Q: The target is a DeoR family transcriptional regulator from Bacilli, possibly just one domain of it. What is the binding site like?

A: It is a strand edge flanked by helices and loops, mixing nonpolar and polar side chains. All structures and outcomes here are computed predictions, and none comes from an experiment.

Q: The target sequence is: FQYREISHKEKHTLNIEEKRHIAQLAANIIEEGDTIFLGPGPTVESFAEEINNQRLSVVTNCLPVFNILLKQKSETFKVFLLGGEMRQVTESFVGEVTNTSLEKMHFSKMFFSANGNREDDVMTSTVEEAYTQRLAISRSVEQYLLLDSSKIGKEDFSVFCQLSQLTAVITDKKDEEKVSQLAKWTEIIN

The starting minibinder, 64 residues long, is: MIFGGLPSPLFVIFRRGDDVDSLEEAVELFKEYIRKYTDPDDYTFEASEDEDGKIWLRIEFKDQ

Predicted starting complex, target first:
Amino acid sequence: FQYREISHKEKHTLNIEEKRHIAQLAANIIEEGDTIFLGPGPTVESFAEEINNQRLSVVTNCLPVFNILLKQKSETFKVFLLGGEMRQVTESFVGEVTNTSLEKMHFSKMFFSANGNREDDVMTSTVEEAYTQRLAISRSVEQYLLLDSSKIGKEDFSVFCQLSQLTAVITDKKDEEKVSQLAKWTEIIN
Amino acid sequence: MIFGGLPSPLFVIFRRGDDVDSLEEAVELFKEYIRKYTDPDDYTFEASEDEDGKIWLRIEFKDQ
Repeated sequence: FQYREISHKEKHTLNIEEKRHIAQLAANIIEEGDTIFLGPGPTVESFAEEINNQRLSVVTNCLPVFNILLKQKSETFKVFLLGGEMRQVTESFVGEVTNTSLEKMHFSKMFFSANGNREDDVMTSTVEEAYTQRLAISRSVEQYLLLDSSKIGKEDFSVFCQLSQLTAVITDKKDEEKVSQLAKWTEIIN
Repeated sequence: MIFGGLPSPLFVIFRRGDDVDSLEEAVELFKEYIRKYTDPDDYTFEASEDEDGKIWLRIEFKDQ
């Protein structure tokens, strides 16, 4: 095993216990009857696996998240997928079509991921992903960032929000020193 | 068992040359993404290309 040869599939399995911990914490935040938005990414996919509410409405721009939740669909558990320009790597949708749909919606809670942060700045890889995520944040009452401790302090190209604007960051306990650095900006759930 | 469905219509956009090389390829690619979760034959697929080289899929559930 070498770090330079870690495949995209292997990156999806990294920190699996940390992702499960975060996912279980996030699932406890959902209330029956909520209308929520779920962003893309492996941590949000792990969260989707843990959702077991009887009454919930979910909107996502992420095909994998949509497909995970379809297995739970019922008369009271609704799942909706926003279309748009497809990003094959993340199997998610961005761009004007996606954004126009989001502008017409409002959510009680949003759960999303990021590639990292620099101080108060929360970061992702592309401007298009940043814009769509920023829009979903503005349409939500509460915003929960799912960020495992290995991502804390990692920088990326595009800033899409500030930690201080969020309701909380949901993380693990694997690196408590890094987690404490987030606590000066926002509420921590771990 | 009650199933939720894709929004109707659902718009999916691919870029010619980056993602796919034809309208047929775009339709088949998206059918493969959804096949493991639903039956693509339950949907109609209309494909067109705009002047910027974006391929638009309009997907509608047949029971609507």

How do they meet?

A: The binder's third strand pairs with that edge, its F11 and I13 making backbone hydrogen bonds to the target's G84 to M86 stretch. The binder's first helix lies against the target alongside. This design is the current lead, and each mutation is made on whichever design leads at the time.

Q: What does F14→T, in the third strand, do?

A: It is predicted to be harmful. F14 rests against target M86, and with threonine the binder has no reliable placement. A short, partly polar side chain probably cannot cover the methionine as the ring does.

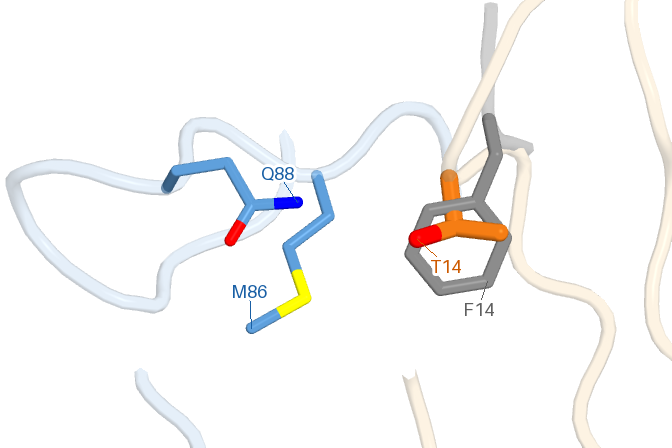
Binder F14→T near target M86 and Q88, with the old side chain gray, the new one orange and target residues blue. Each close-up shows one of several predicted models, with close polar atoms joined by dashes; a bond that most other predictions lack is treated as absent in the text.

Q: And W56→F, in the fifth strand?

A: That scores below the current lead. W56 lies against target V97, while the mutant's docking is uncertain. Phenylalanine is still aromatic, but may lack the reach of tryptophan's double ring.

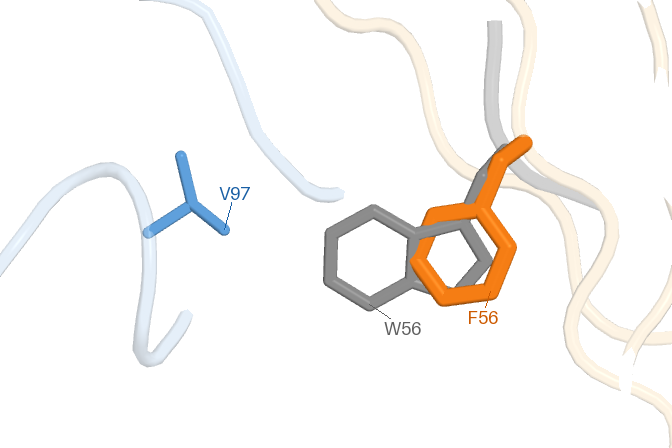
Binder W56→F beside target V97.

Q: How does L10→E fare in the third strand?

A: It is a predicted loss. L10 grazes target L81, L82 and G83, and no dependable arrangement emerges with glutamate. Burying a charge beside those leucines is likely to be costly.

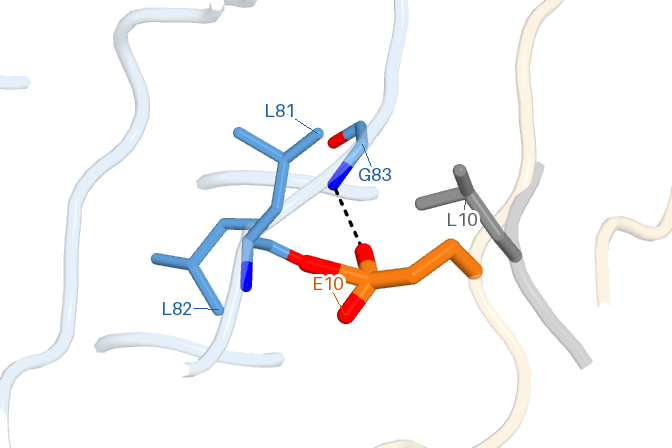
Binder L10→E with target L81, L82 and G83.

Q: What about I13→H, further along that strand?

A: The design scores below the current lead. I13 makes backbone hydrogen bonds to target G84 and M86 and nestles against G84, E85 and V97. The histidine version cannot be placed with confidence. It has the same backbone groups, so the trouble presumably lies in its flatter, more polar side chain.

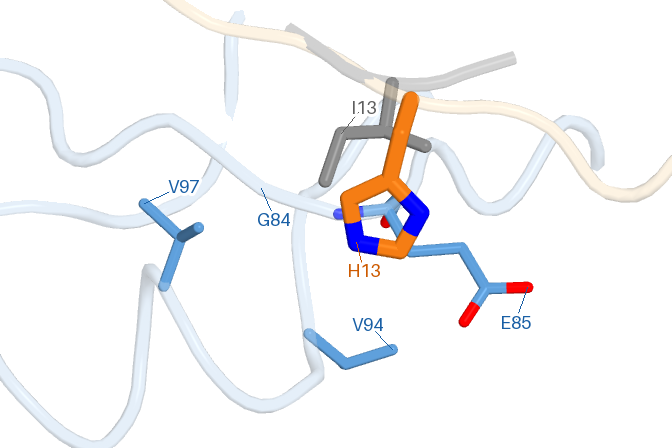
Binder I13→H among target G84, E85, V94 and V97.

Q: What happens with F30→R, in the first helix?

A: A large predicted loss. F30 presses on target M86, and arginine leaves the complex poorly defined. A charged group probably sits badly in this nonpolar junction.

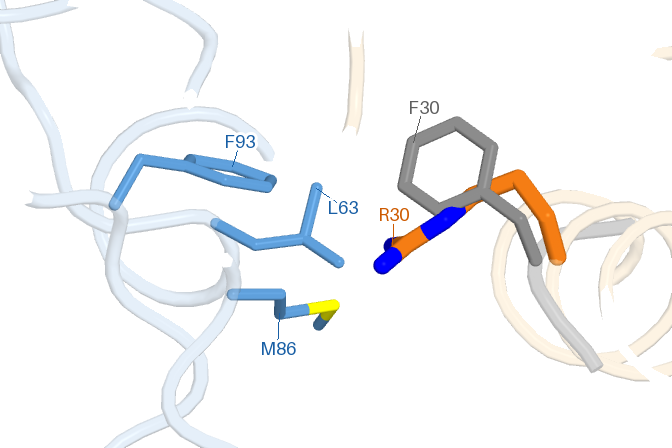
Binder F30→R, laid onto the earlier design's pose, with target L63, M86 and F93.

Q: And F14→N?

A: It is predicted to be harmful. The ring that meets target M86 is gone, and no clear binding mode remains. Asparagine and threonine both fall short, suggesting that this position needs nonpolar bulk.

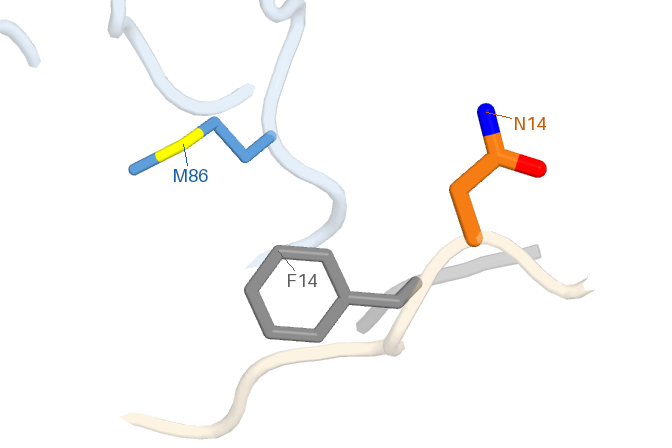
Binder F14→N next to target M86.

Q: How does V12→M, in the third strand, compare?

A: It scores far below the current lead. V12 sits against target F93, whereas the methionine design has no trustworthy fit. Both residues are nonpolar, so shape may be the issue: valine is compact and suits strands, while methionine may be too long.

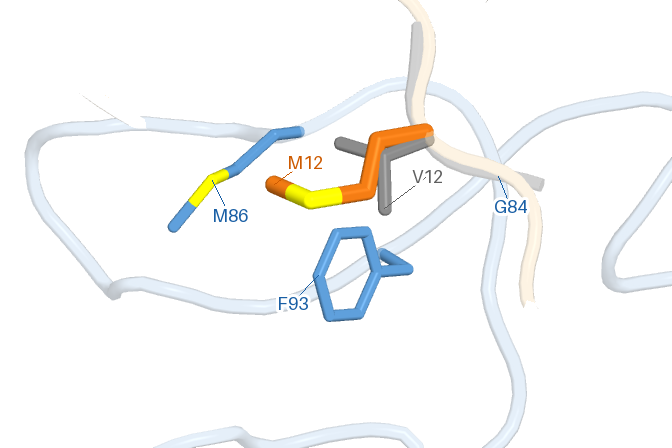
Binder V12→M, overlaid on the earlier design's pose, with target G84, M86 and F93.

Q: What about R15→A + F30→R, in the third strand and first helix?

A: The pair is predicted to be very harmful. It removes R15's salt bridge to target E85 and F30's packing against target M86, and the binder's position becomes uncertain. F30→R is a large loss alone, so this says little about alanine at 15. The starting design still leads.

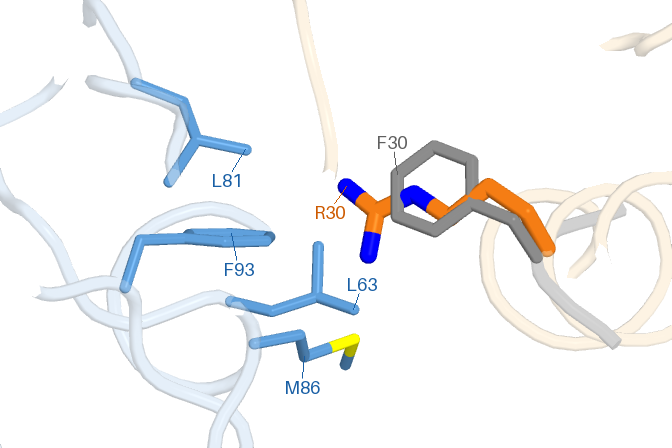
Binder F30→R from the double mutant, laid onto the earlier design's pose, with target L63, L81, M86 and F93.

Q: What comes of L10→F + D19→H, in the third strand and the loop after it?

A: A predicted gain, and this becomes the current lead. Where leucine only brushed the target, F10 packs against its L81, L82, G83 and F93. H19 gives up aspartate's hydrogen bond to target Q88 and hardly reaches it, but binder D18 gains a backbone hydrogen bond to Q88, and binder R15 now also leans on target E85. The ring plausibly fills the nonpolar patch better, though neither mutation is tested alone, so neither can take the credit.

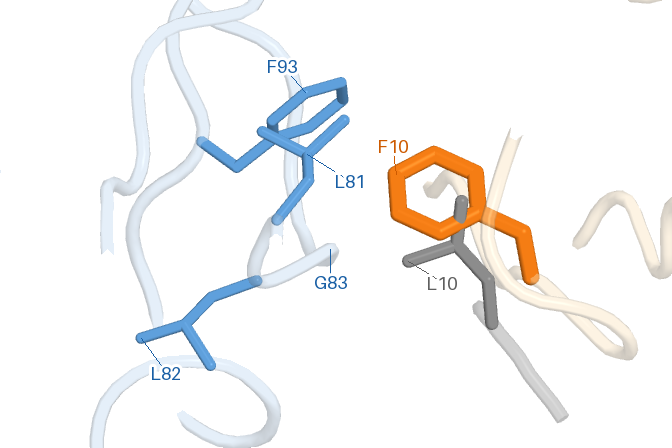
Binder L10→F with target L81, L82, G83 and F93.

Q: And R15→H on that design?

A: It is predicted to be harmless, scoring about level, and is not kept. R15 lies against target E85 and forms salt bridges with E85 and E128; histidine hydrogen-bonds to E85 instead. Binder K54 gains a salt bridge to E85, which may compensate, while binder Y37 loses a hydrogen bond to target E91.

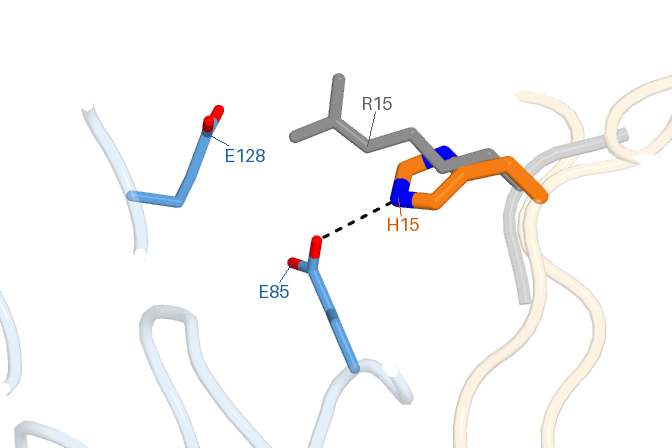
Binder R15→H with target E85 and E128.

Q: What does F3→A do in the first strand?

A: It is predicted to be helpful and is carried forward. F3 only skims target L70, and A3 only skims target K73. Binder Y37 also loses its hydrogen bond to target E91. These contacts do not explain the gain.

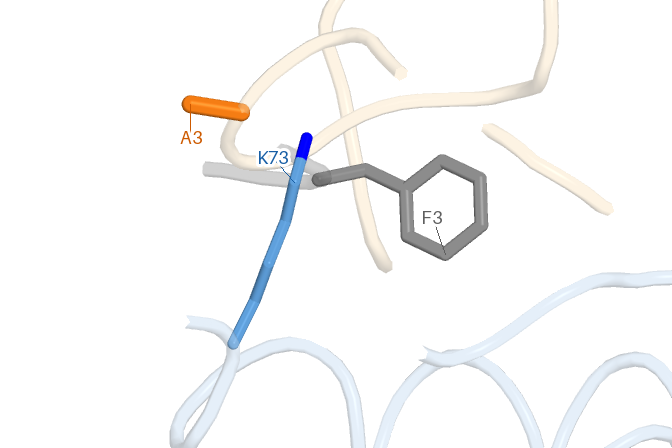
Binder F3→A near target K73, with the old binder laid onto the new pose.

Q: How does R15→H fare with A3 in place?

A: It scores about the same as the current lead, so arginine stays. Packing and a salt bridge with target E85 give way to a hydrogen bond, and binder K54 again pairs with E85. That glutamate seems to accept more than one partner.

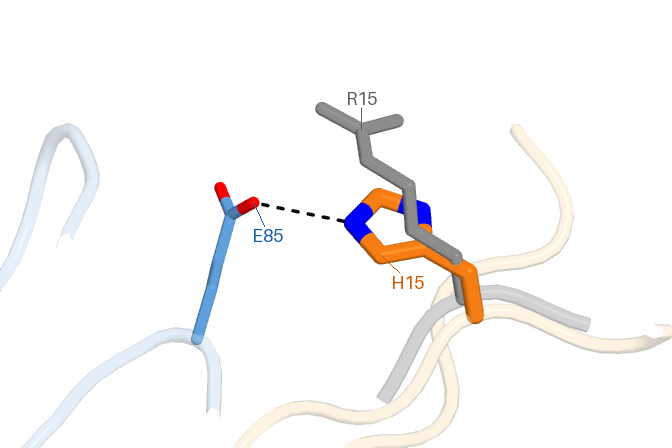
Binder R15→H beside target E85.

Q: What about A3→M + L29→K, in the first strand and first helix?

A: A large predicted loss, and both are dropped. M3 has no consistent target contact in place of alanine's faint one, and K29, like L29, scarcely meets target Q88. Elsewhere, binder L6 gains packing against target F66 and L81, and binder H19 against Q88. But binder P7 leaves target L81, binder F30 leaves target M86, and binder D18 loses its bond to Q88. The interface may shift unfavorably, though the blame cannot be pinned on either mutation.

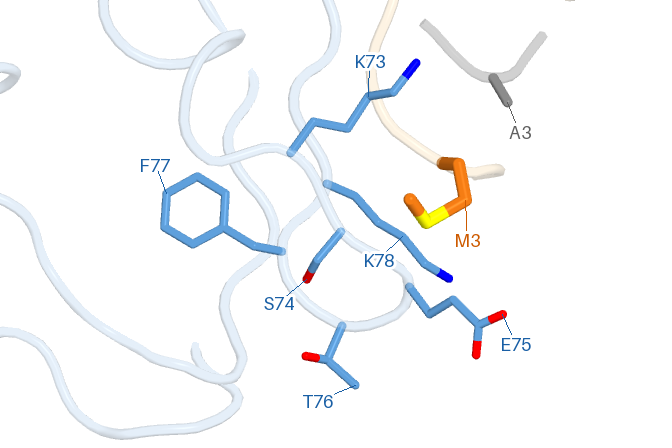
Binder A3→M near target K73 through K78, with the old binder laid onto the new pose.

Q: And F11→T, in the third strand?

A: It scores above the current lead and replaces it. Both residues make the same backbone hydrogen bond with target G84, and binder G5 gains a backbone hydrogen bond to target N67. The benefit looks indirect, perhaps reflecting threonine's preference for strands.

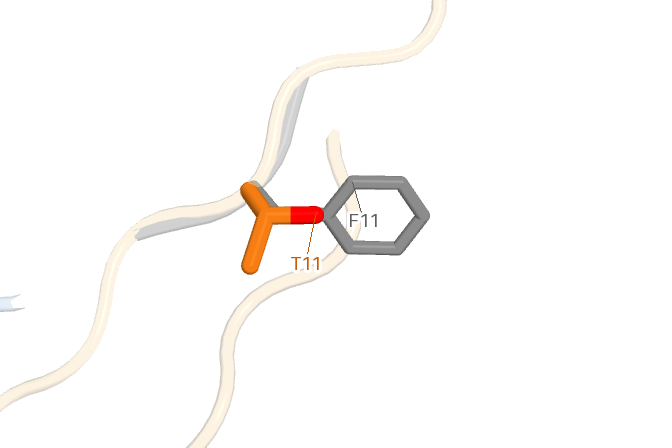
Binder F11→T, with no target residue close enough to be drawn.

Q: What does L6→I do in the second strand?

A: It is predicted to be neutral, so leucine stays. L6 lightly touches target L63 and F66, and isoleucine just grazes L63. With so little contact, the change in branching probably matters little.

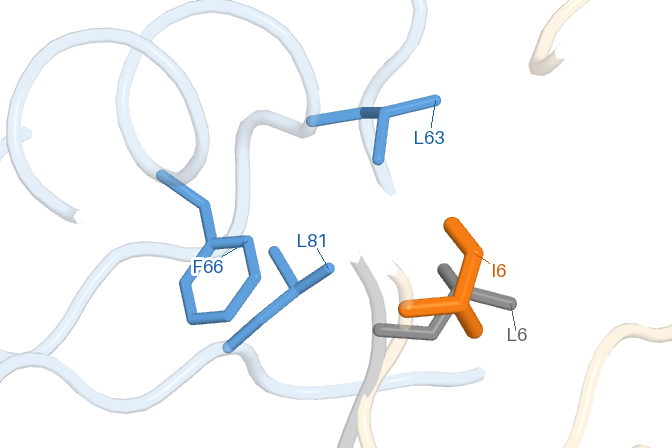
Binder L6→I with target L63, F66 and L81.

Q: Which design is best overall?

A: The one carrying F3→A + L10→F + F11→T + D19→H. It scores far above the start, and its interface is predicted with confidence. Its sequence is: MIAGGLPSPFTVIFRRGDHVDSLEEAVELFKEYIRKYTDPDDYTFEASEDEDGKIWLRIEFKDQ

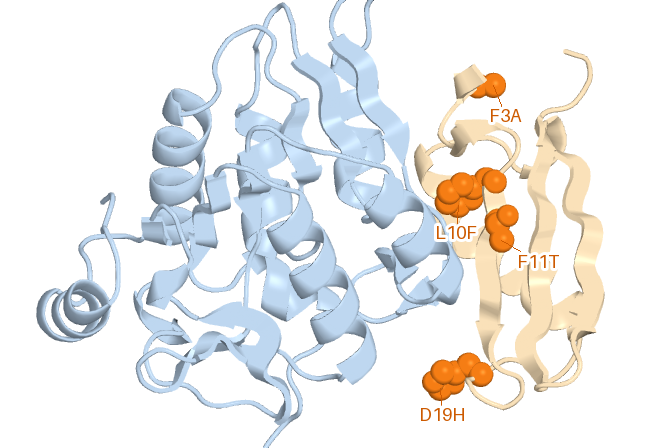
The whole final complex, with the target pale blue, the binder pale orange and side chains that differ from the start as orange spheres.

Q: So what does this target want from a binder?

A: The predictions favor a strand whose backbone, at binder positions 11 and 13, pairs with target G84 and M86, surrounded by well-fitted nonpolar side chains. Binder F10 covers the target's L81 to G83 stretch, compact V12 meets target F93, and I13 lies over target G84 and E85. Binder aromatics F14 and F30 meet target M86, and W56 reaches target V97.

Around that core, the modelled contacts are polar: binder R15 with target E85, binder D18 and Y33 with target Q88, and binder K36 with target E91. Histidine serves about as well at 15. Bulk is not favored everywhere, since alanine at 3 and threonine at 11 both score above phenylalanine. In the binder, the predictions argue against glutamate at 10, methionine at 12, histidine at 13, small polar residues at 14, arginine at 30 and the smaller phenylalanine ring at 56.